The target was lipoate-protein ligase LplJ from Bacteroidales, or possibly one domain of it. The site was a largely helical surface bordered by loops, with both aromatic and charged side chains, and the binder was a nanobody of 125 residues.

Target sequence: MVSILNDSTDAYFNLAAEEYLLRSFGQDVFMLWQNEPSVVIGKHQNVWAEINPAFIQERDIKVVRRFSGGGAVYHDLGNLNFTFIESSRNADFDKYTSLMVDLLAEVGVPAEADSRRGLTVQGLKISGSAQCIHRGKCMYHATLLYKTNLQMLASALQGDLSDSSEWGVERRAAYVHSVRSPVTNITHYLPSALQLQDFKNIIISFLLKKKIVEGEYQFSPYDLQAINQLKEEKYATTQWNFQATAPK

Starting nanobody: QVQLVETGGGLVQAGGSLRLSCAASGRTFSRYDMAWFRQAPGTEREFVALISTGGRANYADSVKGRFVISRDNDKNMAYLQMNSLKSEDTAIYYCGAISPRYAPLAPFSKAYAYWGQGTQVTVSS

Modelled complex:
Amino acid sequence: MVSILNDSTDAYFNLAAEEYLLRSFGQDVFMLWQNEPSVVIGKHQNVWAEINPAFIQERDIKVVRRFSGGGAVYHDLGNLNFTFIESSRNADFDKYTSLMVDLLAEVGVPAEADSRRGLTVQGLKISGSAQCIHRGKCMYHATLLYKTNLQMLASALQGDLSDSSEWGVERRAAYVHSVRSPVTNITHYLPSALQLQDFKNIIISFLLKKKIVEGEYQFSPYDLQAINQLKEEKYATTQWNFQATAPK
Amino acid sequence: QVQLVETGGGLVQAGGSLRLSCAASGRTFSRYDMAWFRQAPGTEREFVALISTGGRANYADSVKGRFVISRDNDKNMAYLQMNSLKSEDTAIYYCGAISPRYAPLAPFSKAYAYWGQGTQVTVSS
């Protein structure tokens, strides 16, 4: 598959890019990317159950709803995100998990898969993932907690999981809720200091050696125009991010 | 953090006027749009009015022409002047604060970062 080293840190653009690559790009692709401080919620989540509105607004944290399902995650520039898009016939989610375990072992981090499509080190979560299938294509994407601000993560995702009369039990059961896990950063387990850029280079070299990626693709002017249109019409809107999805 | 305290509620006859005040504590009052909501027994909170950081006002249709929202950033105050009051205006009135980034969500009470405790307004016939 081709690789895209996406330099954008705009969460609205980056989530629009994922949908564009899934629905319109036509090639198998790996994308490496990061966001400035943001909360990414799953397609079928009620945003108000997942975020702390006061904290989000005080810290100017973006909120964006992704195309895939699953739970809420926090991103900042200490997260490293990656996306695999390929034919659903070639997709194997255990393949992606095993690939990530092998990569982390290469840098000396003894990661293990957990039962929630995440990775842990000594029982502490360092990665979460989500996937979806759309018209014969599969998107698998994940975030790595490399040197994420864990206090920001905890505070931003402090949504109201308590009983609320305006929600009712049946309404709460209709939405996908995040499962909270204790988290840590990959940098705490590195045997030697490693800058995030060097870690990215190790990821790309690893994928090249495994013959998973075969070359770098840069977004064309056409790609950028289509992505920016999708951003402005959907991913940057309050309708999509806060009100767009019915309960699952 | 911002703390909001409403004052100026009370009993008033229909056709009368009342002025509500919202005192904000905190250094960042000028960074928020300020709004008033109201809640009658057995109902959800209803949007009444919003004033942006730049002083632009928006009103619910039910109060347009009768209510005036204003703000004084030097005093960290927001105000709701209520004229030509009707019995259906009887409610607990709440002051709320929301970031301008979320302005399209202004009618939605869940989007608000901060709330006061409310002040009762009762309009008698």

All structures and binding outcomes here were predicted by computer, not measured. Residues are numbered sequentially along each chain, not by an antibody scheme.

The starting nanobody made contact mostly through CDR3, which lay against the target's Trp48, Gln57, Thr238 and Phe242 and reached Asp60. Each trial mutated the reference, meaning the best design so far, and was compared with it.

The first trial was Tyr112Asn in CDR3, where the tyrosine only grazed the target's Pro53 and Gln57. Applied to the reference, it was predicted to disfavor binding strongly. The variant could not be placed on the target with confidence. Such slight contact hardly explains the loss, so the ring may have been supporting the loop itself.

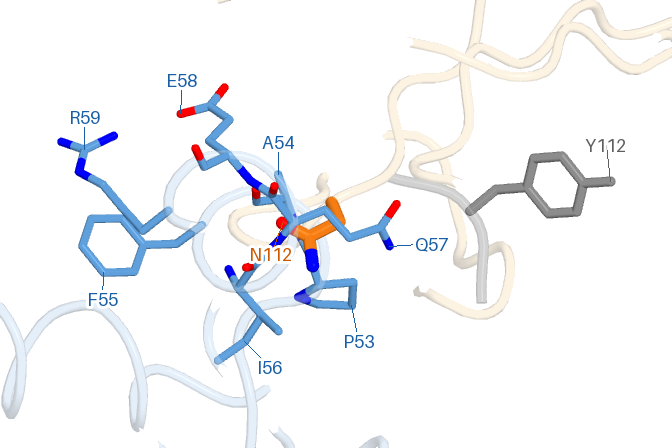
Tyr112Asn, overlaid on the earlier pose near target Pro53 and Gln57, with the old side chain gray, the new one orange and target residues blue. Throughout, dashed lines are the polar contacts of just the one model drawn; the text counts only contacts that most of the models share.

Arg101Trp replaced a CDR3 arginine that formed a salt bridge with the target's Asp60. The mutation was computed to be highly unfavorable for binding. No reliable pose emerged, plausibly because a bulky, neutral ring could not replace the charge pairing.

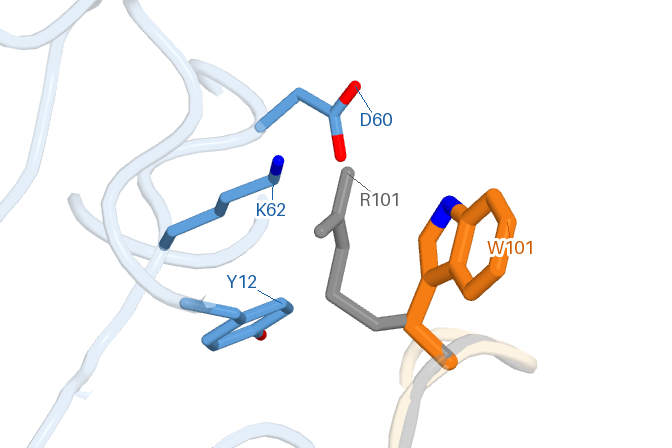
Arg101Trp, overlaid on the earlier pose near target Tyr12, Asp60 and Lys62.

Pro104Leu changed a CDR3 proline that rested against the target's Thr238. Against the reference, the variant lost heavily on predicted affinity. Its placement was uncertain. Leucine may have given up proline's backbone restraint while offering nothing to the threonine's hydroxyl.

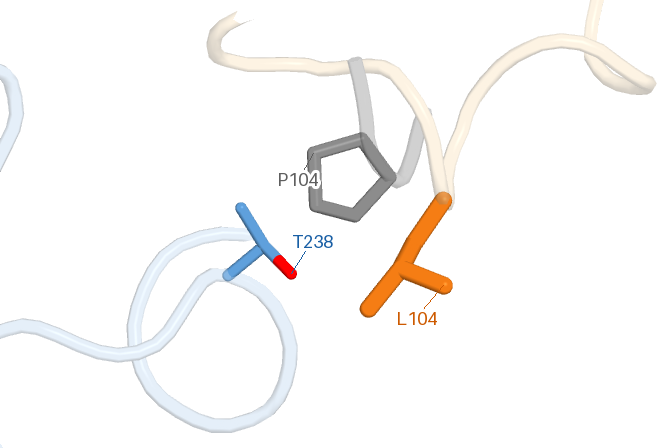
Pro104Leu beside target Thr238.

Leu105Met altered the next CDR3 residue, which nestled among the target's Trp48, Thr238 and Phe242. It disfavored binding in the model, and no dependable pose was found. Both side chains are hydrophobic, so leucine's branched shape probably suited this patch better than flexible methionine.

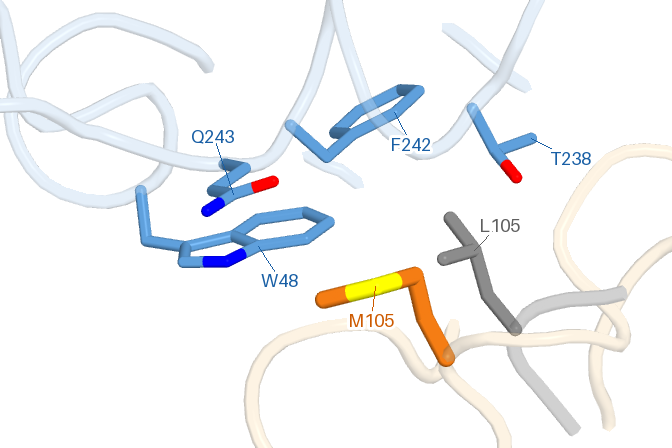
Leu105Met among target Trp48, Thr238, Phe242 and Gln243.

Phe108Leu shrank a CDR3 side chain that leaned on the target's Trp48. It was predicted to be favorable for binding, and the variant became the reference. The leucine made no consistent target contact, so the contacts did not explain the gain. Perhaps a smaller residue let the loop settle more easily.

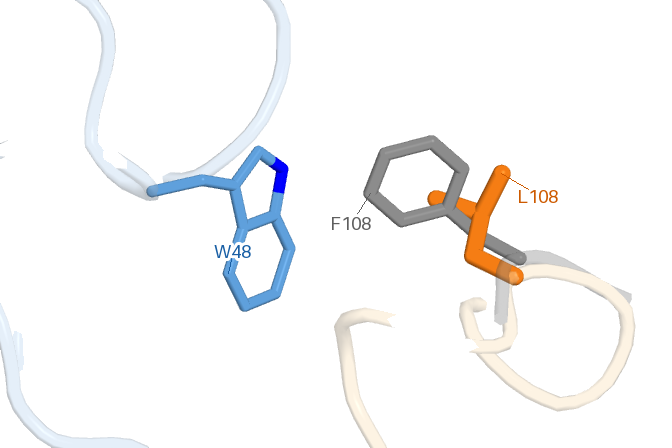
Phe108Leu beside target Trp48.

Ser99Arg lengthened a CDR3 residue that lay against the target's Gln57 and hydrogen-bonded to it through its own backbone. The variant roughly tied with the reference on predicted affinity and was not kept. Arginine preserved those contacts, adding a hydrogen bond to the backbone of Gln57 and a salt bridge with Asp60. Since the binder's Arg101 already paired with Asp60, another positive charge may have had little to add.

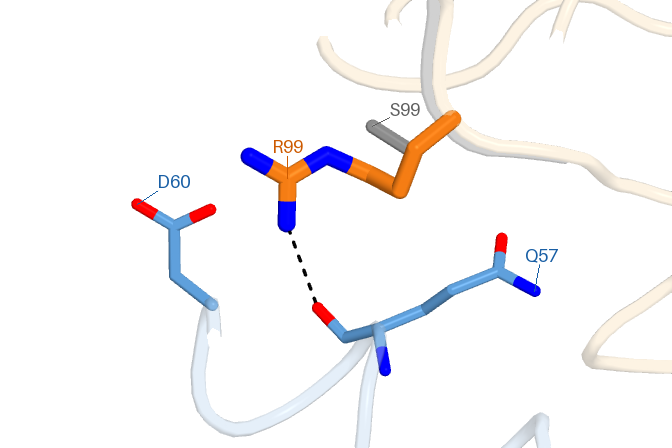
Ser99Arg with target Gln57 and Asp60.

Pro104Phe put an aromatic ring in place of the proline touching the target's Thr238. Applied to the reference, it strongly disfavored modelled binding. As with leucine, the pose became uncertain, suggesting that hydrophobic bulk alone was a poor exchange for this proline.

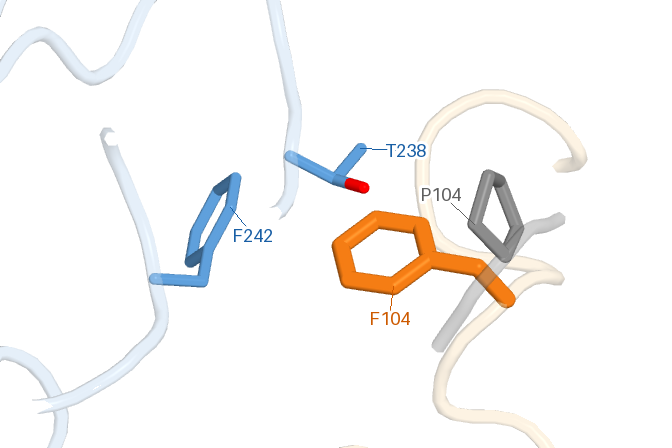
Pro104Phe near target Thr238 and Phe242.

Arg101Lys returned to the binder's salt bridge with target Asp60. It was computed to be about neutral for binding, and the reference kept its arginine. Lysine formed the same bridge. Taken with the tryptophan result, this suggested that the positive charge mattered more than which side chain carried it.

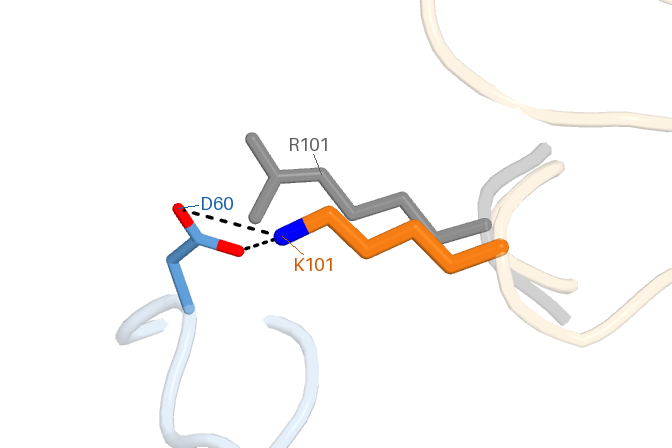
Arg101Lys with target Asp60.

Tyr102Trp enlarged a CDR3 aromatic that sat against the target's Gln57 and Phe242. The variant won on predicted affinity and became the reference. Tryptophan retained both partners and also reached Trp48, Pro53 and Ile56. Its broader ring probably filled this mostly hydrophobic hollow more completely.

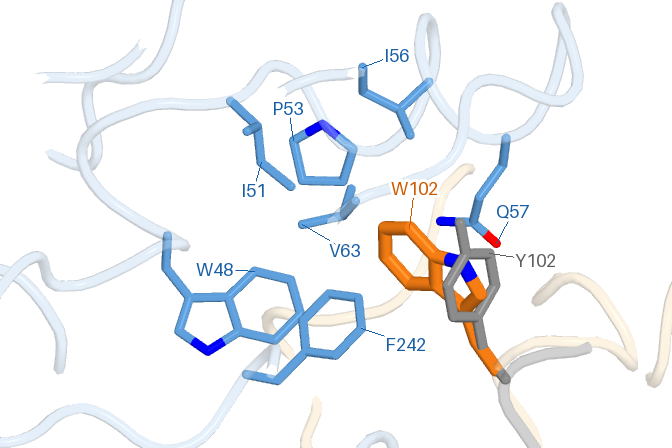
Tyr102Trp among target Trp48, Pro53, Ile56, Gln57 and Phe242.

Lys110Leu removed a CDR3 lysine that lay along the target's Trp48 and Trp167, close to the like charge of Arg171. The mutation was predicted to disfavor binding sharply, leaving no trustworthy pose. Any relief from repulsion seemed to be outweighed, perhaps because lysine's long chain and charged tip suited the tryptophan rings and nearby acidic residues.

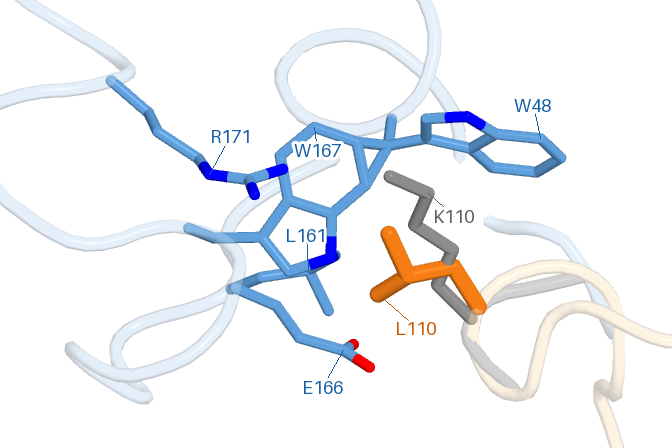
Lys110Leu, overlaid on the earlier pose near target Trp48, Glu166, Trp167 and Arg171.

The next trial combined Pro107Gly, Leu108Asn and Lys110Leu, all in CDR3. The proline and leucine had no lasting target contact, while the lysine touched the target's Trp48 and Trp167. The set was unfavorable for computed binding. Gly107 stayed clear of the target, Asn108 brushed Trp48, and Leu110 met Trp48, Glu166 and Trp167, while the binder's Tyr114 gained contact with Ala54. The loss was milder than with Lys110Leu alone, so the other mutations may have helped the loop accommodate that leucine, though their roles could not be separated.

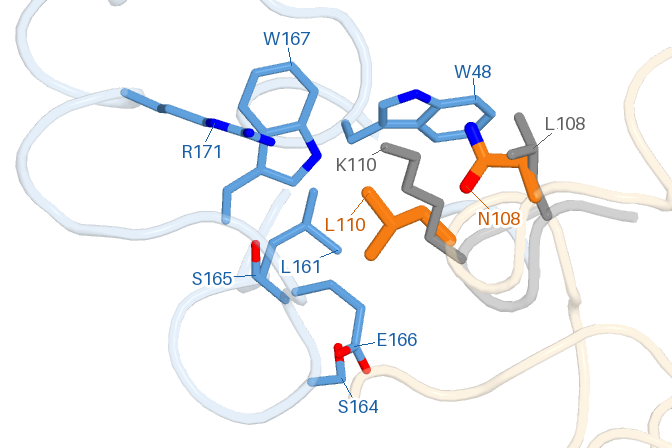
Lys110Leu and Leu108Asn near target Trp48, Glu166, Trp167 and Arg171.

Pro104Glu was then tried with Pro107Gly and Lys110Leu, changing the proline on the target's Thr238, the proline without a steady partner and the lysine on the target's tryptophans. Against the reference, this variant lost badly on predicted affinity. It had no credible pose. Lys110Leu alone had done similar damage, so the result said little about the glutamate.

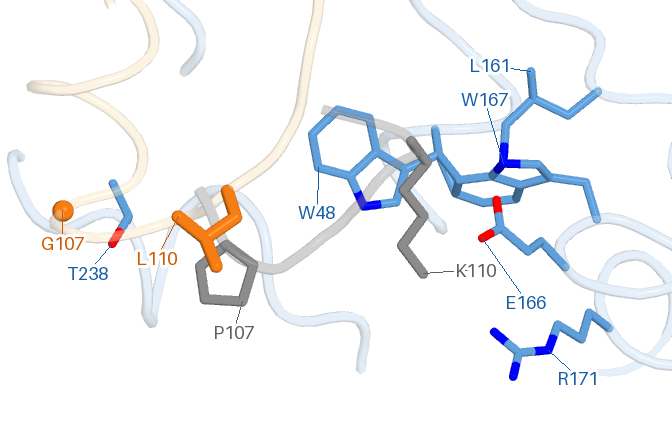
Lys110Leu and Pro107Gly, overlaid on the earlier pose near target Trp48, Trp167 and Thr238.

Asp33Asn removed a charge from a CDR1 residue with no regular target contact. It was essentially binding-neutral in the model and was not adopted. Asparagine also stayed away from the target, which probably explained the lack of effect.

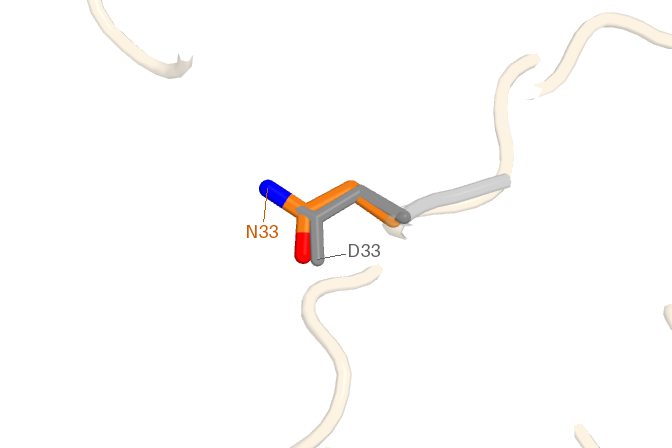
Asp33Asn, with no target residue close enough to be drawn.

Another trial joined Tyr32Trp in CDR1, Asn58Asp in CDR2 and Pro104Glu in CDR3. The tyrosine had skimmed the target's Gln57 and Glu58, the asparagine had no stable contact, and the proline rested on Thr238. Together they were predicted to be favorable for binding, and all were carried into the reference. Trp32 now packed against Gln57 and Glu58, Glu104 both touched and hydrogen-bonded to Thr238, and the binder's Asp58 remained out of contact. Elsewhere, the binder's Tyr114 gained contact with Ala54 and its Ala113 lost contact with Gln57. The fuller packing and the hydrogen bond were both plausible contributors, but no single mutation could be credited.

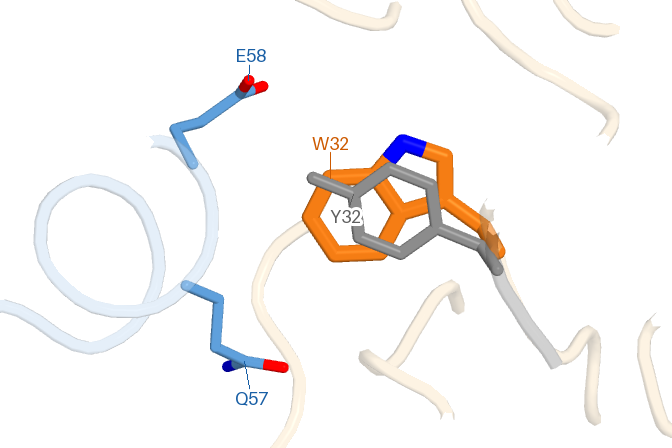
Tyr32Trp against target Gln57 and Glu58.

Glu104Tyr replaced the CDR3 glutamate that touched and hydrogen-bonded to the target's Thr238. The variant lost to the reference on predicted affinity. Tyrosine kept the packing but not the hydrogen bond, and the binder's framework Glu44 came near the like-charged target Glu166. With the leucine and phenylalanine results, this suggested that Thr238 was better served by a well-placed polar partner than by bulk.

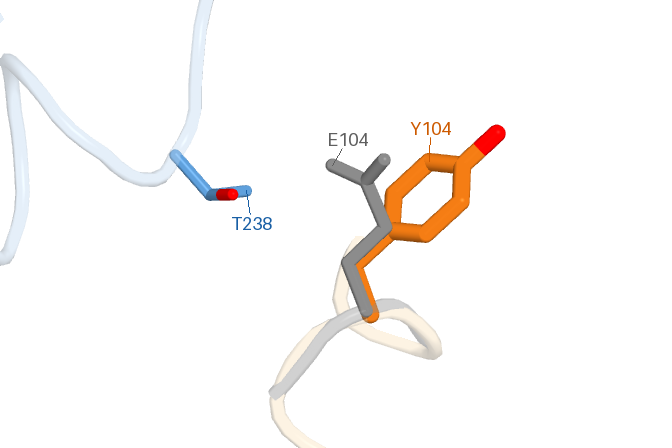
Glu104Tyr beside target Thr238.

The best design overall carried Tyr32Trp, Asn58Asp, Tyr102Trp, Pro104Glu and Phe108Leu. It was predicted to bind far better than the starting nanobody, with a confidently modelled interface.

Final nanobody: QVQLVETGGGLVQAGGSLRLSCAASGRTFSRWDMAWFRQAPGTEREFVALISTGGRADYADSVKGRFVISRDNDKNMAYLQMNSLKSEDTAIYYCGAISPRWAELAPLSKAYAYWGQGTQVTVSS

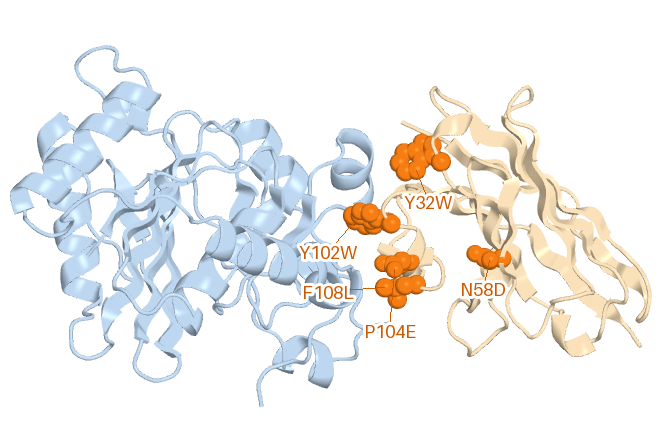
The final complex, with the target pale blue, the binder pale orange and side chains that differ from the start as orange spheres.

The predictions favored a binder whose CDR3 covered the target's Trp48, Gln57 and Phe242, using tryptophan at binder position 102 and leucine at 105. Leucine was preferred to phenylalanine at 108, and it touched Trp48 in the final model. Around that core, they favored a positive charge at 101 for target Asp60, glutamate at 104 for Thr238, and lysine at 110, which finally lay on Trp48 and Trp167 and formed a salt bridge with Asp163. Tryptophan at 32 covered Gln57 and Glu58, although it was tested only in combination. The changes to avoid were bulky hydrophobic residues at 101, 104 or 110, methionine at 105, and trading Tyr112 for a small polar residue, despite how little of the target it touched.